Side-chain swaps in an antibody Fv against a bacterial pathogenicity locus protein

The starting design is an antibody Fv modelled against a largely helical surface of a bacterial protein annotated as Pathogenicity locus, possibly a single domain of it. All structures and binding effects described here are computed, and none is measured.

Target: MFFMKALEKHKTFTQIPTIGPSLAQDLIDLGFIDIHQLKGKDPQKLYDQFCKLKKQKVDRCVLYAFRLVVYFASHKKKDPKKLKWWAFKD

Starting design: VH: EVQLQQSGPELEKPGASVKISCMASGYTFTIYPMNWVKQSNGKSLEWIGNILSFNDNIRYNQKFKDKATLTVDKSSSTAYMQLKSLTSEDSAVYYCARDLGPNIFDIVMEYWGQGTSVTVSS VL: DIVMTQSPATLSVTPGDRVSLSCRASQSVRNFLHWYQQKSHESPRLLIKYASQTGIPSRFSGSGSGSDFTLSINSVEPEDVGVYYCQNGYSLTTTFGSGTKLEIK

Residues are numbered sequentially along each chain, not by an antibody scheme. CDR-H3 sits in the middle of the interface, with heavy residues 102 to 106 against the target's Thr18 to Leu23 stretch, its Asp59 to Val62 stretch and its Trp86. On one side, heavy Ile31, Leu52 and Phe54 cover target Trp85 and Trp86, while heavy Arg59 forms a salt bridge with target Asp59. On the other, light Phe32, Tyr50 and Tyr90 line the helix carrying target Pro21 and Ser22, and light Arg30 pairs with target Asp29. This design is the current lead until another improves on it.

The first design puts serine in place of light Thr54, in CDR-L2, and is predicted to bind about as well as the start. Neither side chain keeps contact with the target, so the missing methyl group probably costs nothing. The swap is not kept.

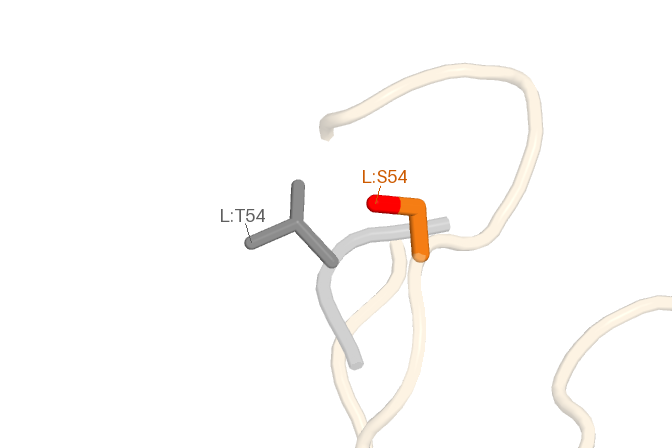
Serine (orange) in place of light Thr54 (gray), with the old binder laid onto the new pose; target residues, blue in close-ups, are too distant to be drawn here. Throughout, dashed lines are the polar contacts of just the one model drawn; the description keeps to bonds found in a majority of the models.

Tyrosine in place of heavy Phe105, in CDR-H3, is expected to hurt. The phenylalanine rests against target Asp59 and Val62, whereas the tyrosine meets target Phe50 and Val62. Light Tyr90 also loses its contact with target Ser22 and its hydrogen bond to target Asp26. The added hydroxyl finds no partner, and the cost may come from unsettling these neighbouring contacts. Phenylalanine stays.

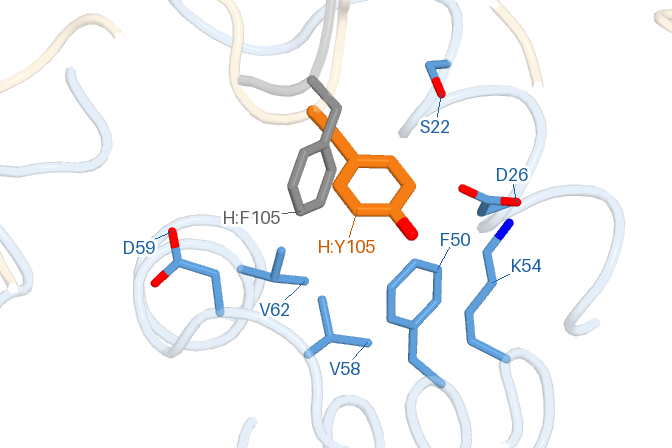
Tyrosine in place of heavy Phe105, among target residues including Phe50, Asp59 and Val62.

With tyrosine in place of heavy Asn103, also in CDR-H3, the design is predicted to bind better. Asparagine touches target Thr18 and Gly20, and tyrosine covers both along with Ile19 between them. A broad ring plausibly buries more of this target loop than a short amide can. Heavy Phe105 comes away from target Asp59 and light Tyr90 from target Ser22, yet the design becomes the current lead.

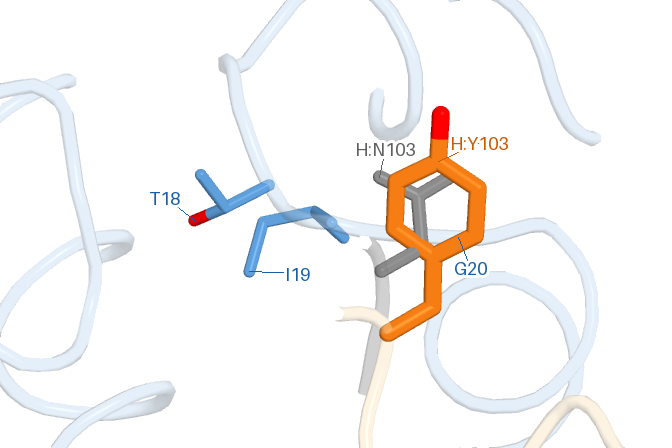
Tyrosine in place of heavy Asn103, beside target Thr18, Ile19 and Gly20.

A design with asparagine in place of light Tyr50, in CDR-L2, is predicted to bind worse than the current lead. Tyrosine lies against target Pro21, while asparagine holds no lasting contact. Aromatic rings stack well on proline, and losing that pairing is a likely cost. Across the interface, CDR-H2 gains contacts with target Trp85 and Trp86 as heavy Ile31 leaves the latter. The swap is dropped.

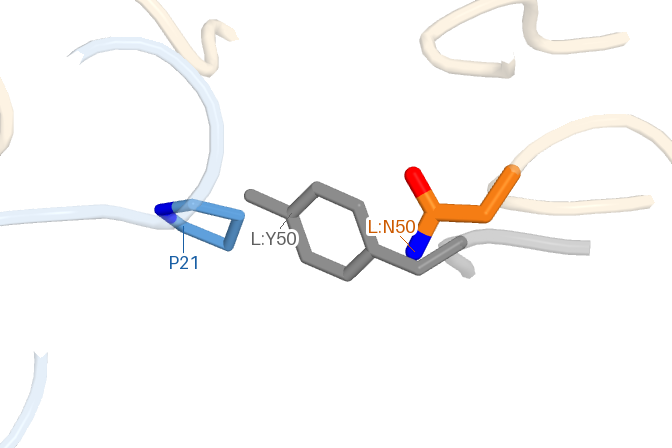
Asparagine in place of light Tyr50, with target Pro21.

Glutamine in place of heavy Asp106, in CDR-H3, is expected to hurt. Aspartate sits against target Gly20 and Ser22 and hydrogen-bonds to the serine's backbone. Glutamine keeps that bond but shifts its packing to target Pro21. A short, negative side chain often suits the start of a helix, which may be why the longer, neutral one does less well. Aspartate stays.

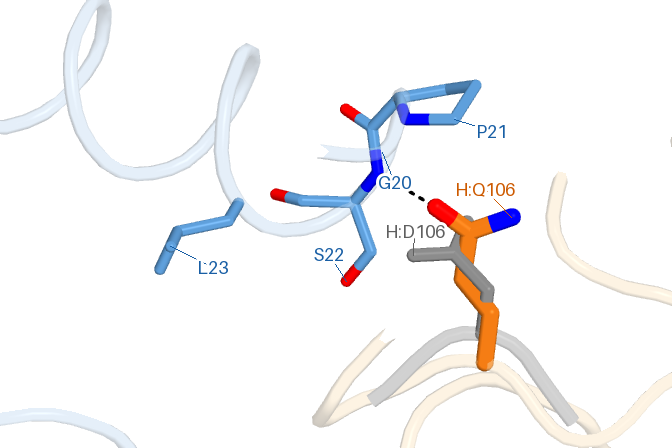
Glutamine in place of heavy Asp106, with target Gly20, Pro21, Ser22 and Leu23.

Tryptophan in place of heavy Phe54, in CDR-H2, gives a design predicted to bind worse. In the current lead, the phenylalanine nestles among target Tyr64, Trp85, Trp86 and Lys89. The new tryptophan only grazes target Trp86. Its larger ring system seems not to fit this aromatic niche, and the swap is set aside.

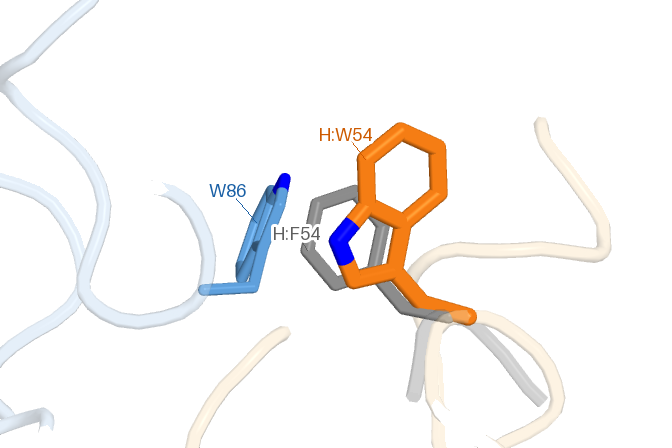
Tryptophan in place of heavy Phe54, near target Trp86, with the old binder laid onto the new pose.

Phenylalanine in place of light Tyr50 is expected to hurt. Both rings rest on target Pro21, and heavy Asp106 even gains a hydrogen bond to target Ser22. The contacts do not explain the result. The current lead keeps its tyrosine.

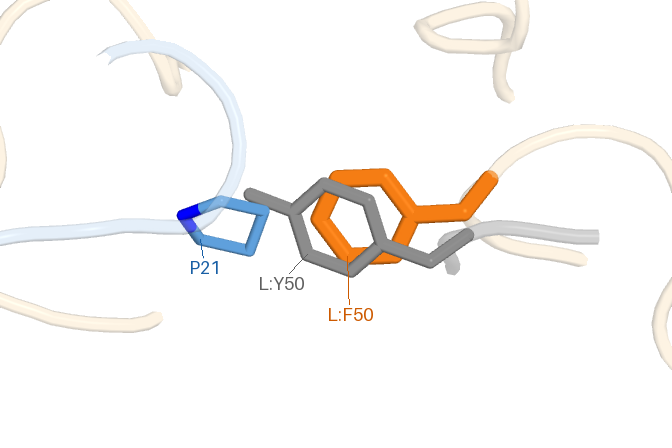
Phenylalanine in place of light Tyr50, beside target Pro21.

Serine in place of heavy Asn57, in CDR-H2, is expected to help. Asparagine both presses against target Asp59 and hydrogen-bonds to it, while serine in this model makes just the hydrogen bond. A small hydroxyl may serve the carboxylate with less crowding, though the contacts alone show no gain. This design, which also carries heavy Tyr103, is now the current lead.

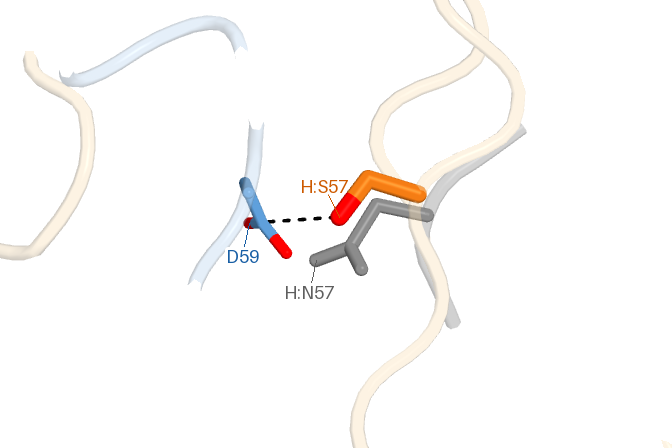
Serine in place of heavy Asn57, beside target Asp59.

With aspartate in place of heavy Asn55, in the same loop, the design is predicted to bind worse. It trades a contact with target Cys61 for a salt bridge to target Lys89. Meanwhile heavy Ser57 loses its hydrogen bond to target Asp59, and light Ser52 leaves target Phe3. Surface salt bridges compete with water, and this one probably does not repay what is lost. Asparagine stays.

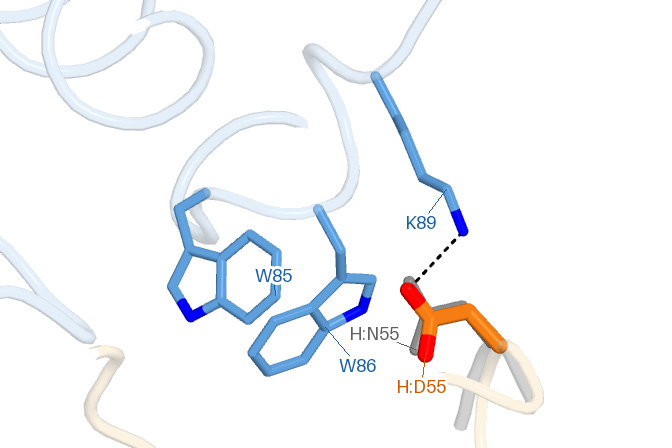
Aspartate in place of heavy Asn55, with target Trp85, Trp86 and Lys89 and the old binder laid onto the new pose.

Leucine in place of light Phe32, in CDR-L1, is expected to hurt. The ring spans target Pro21, Ser22 and Gln25, but leucine falls short of the glutamine. Light Ser52 also loses target Phe3, although light Tyr90 regains contact with target Ser22 and hydrogen bonds to target Asp26 and Lys54. A flat ring appears to cover this helical turn better than a branched chain, and it is retained.

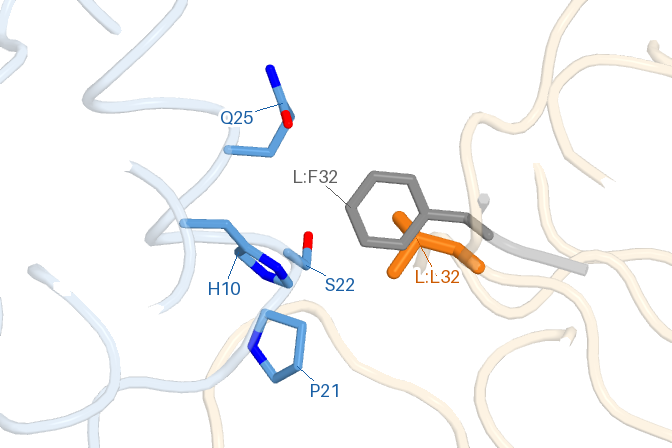
Leucine in place of light Phe32, with target His10, Pro21, Ser22 and Gln25.

Valine in place of heavy Ile31, in CDR-H1, leaves predicted binding about the same. Isoleucine touches target Trp86, and valine touches target Trp85 as well. Heavy Pro102 picks up target Thr18, and heavy Asp106 adds a hydrogen bond to target Ser22, with no net benefit. Either branched hydrophobic residue seems adequate, and the current lead stands.

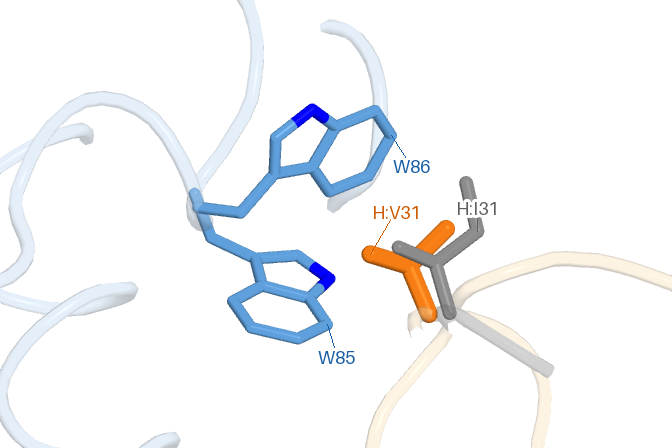
Valine in place of heavy Ile31, beside target Trp85 and Trp86.

A design with tyrosine in place of heavy Leu52, in CDR-H2, is predicted to bind worse. Leucine contacts target Cys61 and Trp85, and tyrosine keeps only the tryptophan. Heavy Asp106 gains a hydrogen bond to target Ser22, but heavy Phe105, light Ser52 and light Leu92 part from target Phe50, Phe3 and Gln56, respectively. Such scattered losses suggest that the bulkier ring changes how the Fv is seated. Leucine stays.

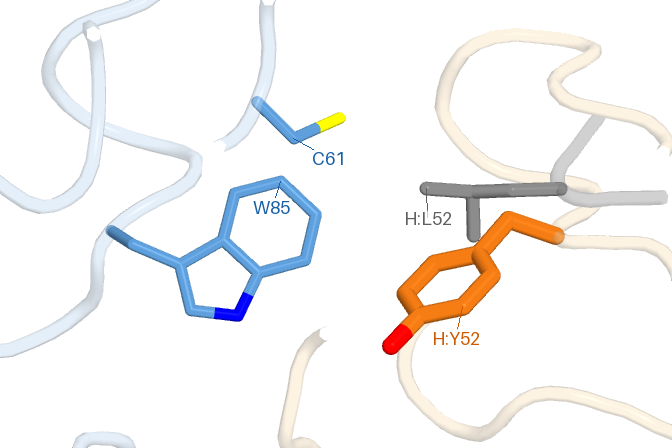
Tyrosine in place of heavy Leu52, with target Cys61 and Trp85.

Tyrosine in place of heavy Pro33, in CDR-H1, is expected to help. Proline makes no consistent contact, whereas tyrosine reaches target Asp59 with a hydrogen bond. Heavy Phe105 returns to that same aspartate, while light Ser52 slips off target Phe3. The gain probably comes from giving the carboxylate another donor from a previously idle position. Heavy Tyr33 joins heavy Ser57 and Tyr103 in the current lead.

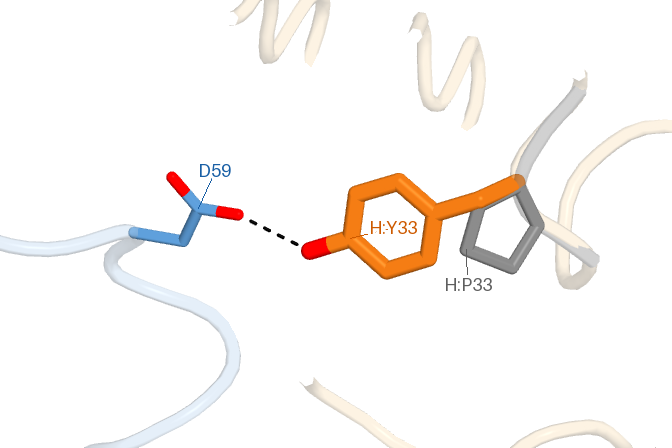
Tyrosine in place of heavy Pro33, beside target Asp59.

On this background, tyrosine in place of heavy Phe105 is predicted to make little difference. Phenylalanine now contacts target Phe50, Val58, Asp59 and Val62, and its backbone hydrogen-bonds to target Ser22. Tyrosine retains only target Phe50 and Val62. Unlike the earlier attempt, nothing is lost elsewhere, which may be why the swap is tolerated here. It is not carried forward.

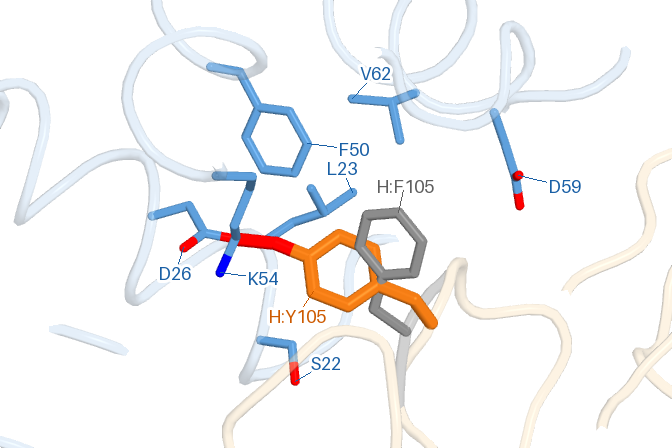
Tyrosine in place of heavy Phe105, among target residues including Ser22, Phe50, Asp59 and Val62.

With glutamate in place of heavy Tyr103, the design is predicted to bind far worse. Tyrosine covers target Thr18, Ile19 and Gly20, but the glutamate design cannot be placed reliably on the target, so its contacts are unknown. Losing the ring while bringing a charge against an uncharged stretch of loop is a possible cause. Tyrosine stays.

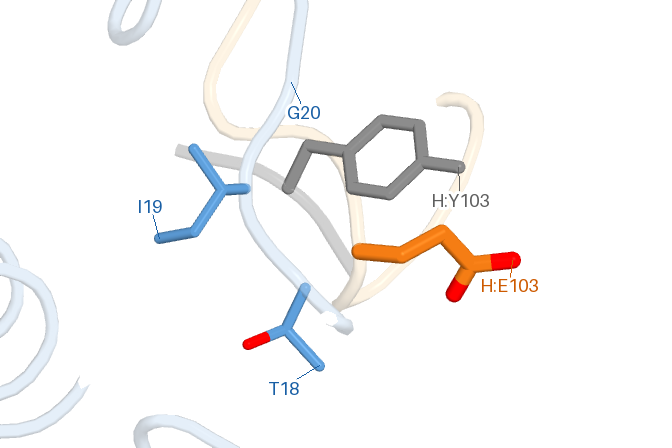
Glutamate in place of heavy Tyr103, with target Thr18, Ile19 and Gly20.

Phenylalanine in place of light Tyr50, tried on the updated current lead, leaves predicted binding essentially level. Either ring lies on target Pro21. The hydroxyl seems dispensable here, though the same swap is unfavourable on the earlier background, and the contacts do not account for the difference. The current lead is unchanged.

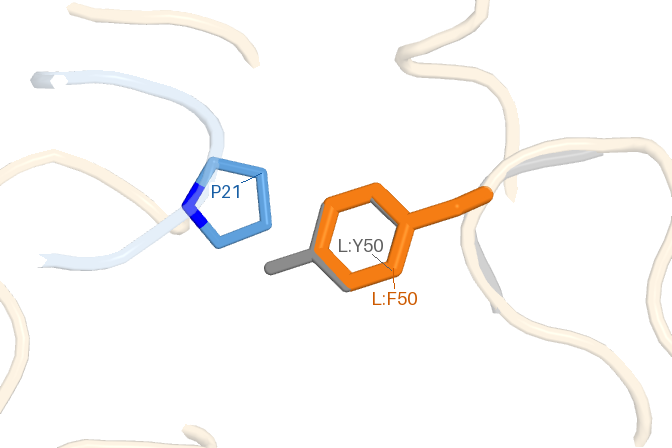
Phenylalanine in place of light Tyr50, with target Pro21.

Tyrosine in place of heavy Ile107, in CDR-H3, is expected neither to help nor to hurt. Neither residue settles against the target, so the ring presumably has nothing to add. Heavy Asp106 loses its contact with target Gly20 at no evident cost. Isoleucine stays.

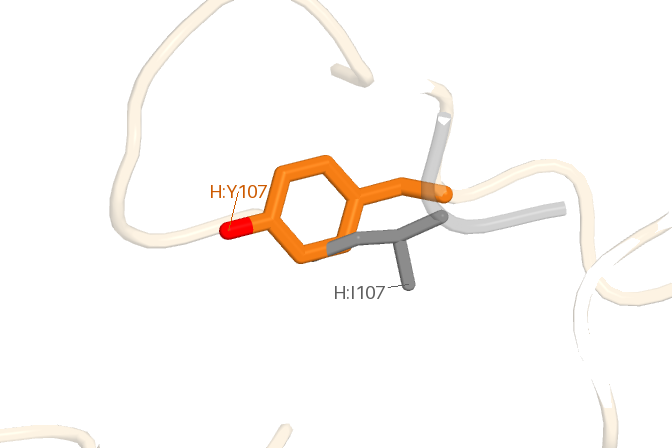
Tyrosine in place of heavy Ile107, with no target residue near enough to draw.

A design with valine in place of heavy Ile31, now alongside heavy Tyr33, is predicted to bind much like the current lead. Both side chains touch target Trp86, and heavy Phe105 loses its contact with target Asp59. Isoleucine's extra carbon again seems to matter little, and the swap is not kept.

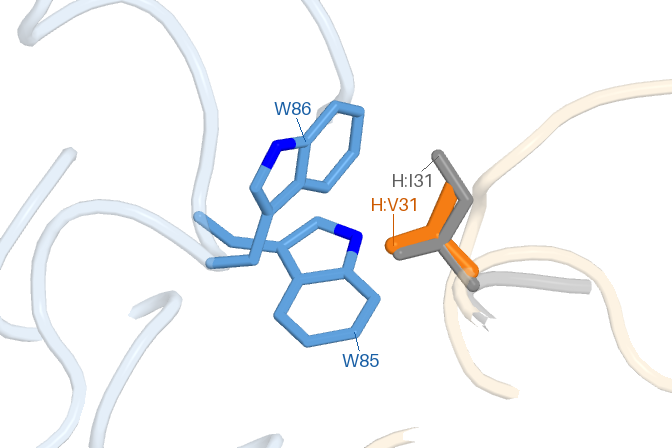
Valine in place of heavy Ile31, with target Trp85 and Trp86.

The best design overall carries tyrosine in place of heavy Pro33, serine in place of heavy Asn57 and tyrosine in place of heavy Asn103. It is predicted to bind far better than the starting design, and its interface is modelled with confidence.

Final design: VH: EVQLQQSGPELEKPGASVKISCMASGYTFTIYYMNWVKQSNGKSLEWIGNILSFNDSIRYNQKFKDKATLTVDKSSSTAYMQLKSLTSEDSAVYYCARDLGPYIFDIVMEYWGQGTSVTVSS VL: DIVMTQSPATLSVTPGDRVSLSCRASQSVRNFLHWYQQKSHESPRLLIKYASQTGIPSRFSGSGSGSDFTLSINSVEPEDVGVYYCQNGYSLTTTFGSGTKLEIK

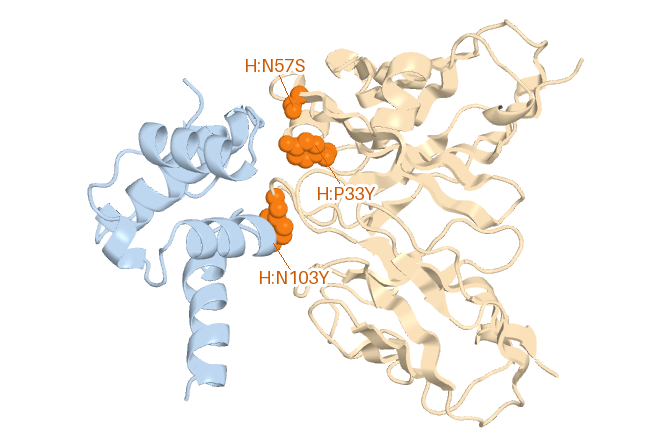
The whole final complex, with the target pale blue, the binder pale orange and the side chains that differ from the start as orange spheres.

Against this target, the predictions favor a CDR-H3 that covers the centre of the site: tyrosine at heavy 103 along target Thr18 to Gly20, phenylalanine at heavy 105 against target Phe50 and Val62, and a short, acidic aspartate at heavy 106 by target Ser22. Heavy Pro102 and Ile104 also contribute contacts but are untested. Around target Asp59, the predictions favor hydroxyl donors of suitable reach, a long tyrosine at heavy 33 and a small serine at heavy 57, alongside the salt bridge from heavy Arg59. On the flanks they favor aromatic rings: phenylalanine at heavy 54 among the target's tryptophans, and phenylalanine at light 32 with tyrosine at light 50 over target Pro21.

The swap most strongly disfavored is glutamate at heavy 103. The predictions also argue against larger rings at heavy 52 and 54, nonaromatic replacements at light 32 and 50, glutamine at heavy 106, and aspartate at heavy 55 despite its salt bridge. Adding a hydroxyl at heavy 105 or removing one at light 50 is neutral at best, and the swaps tried at heavy 31, heavy 107 and light 54 leave predicted binding about where it is.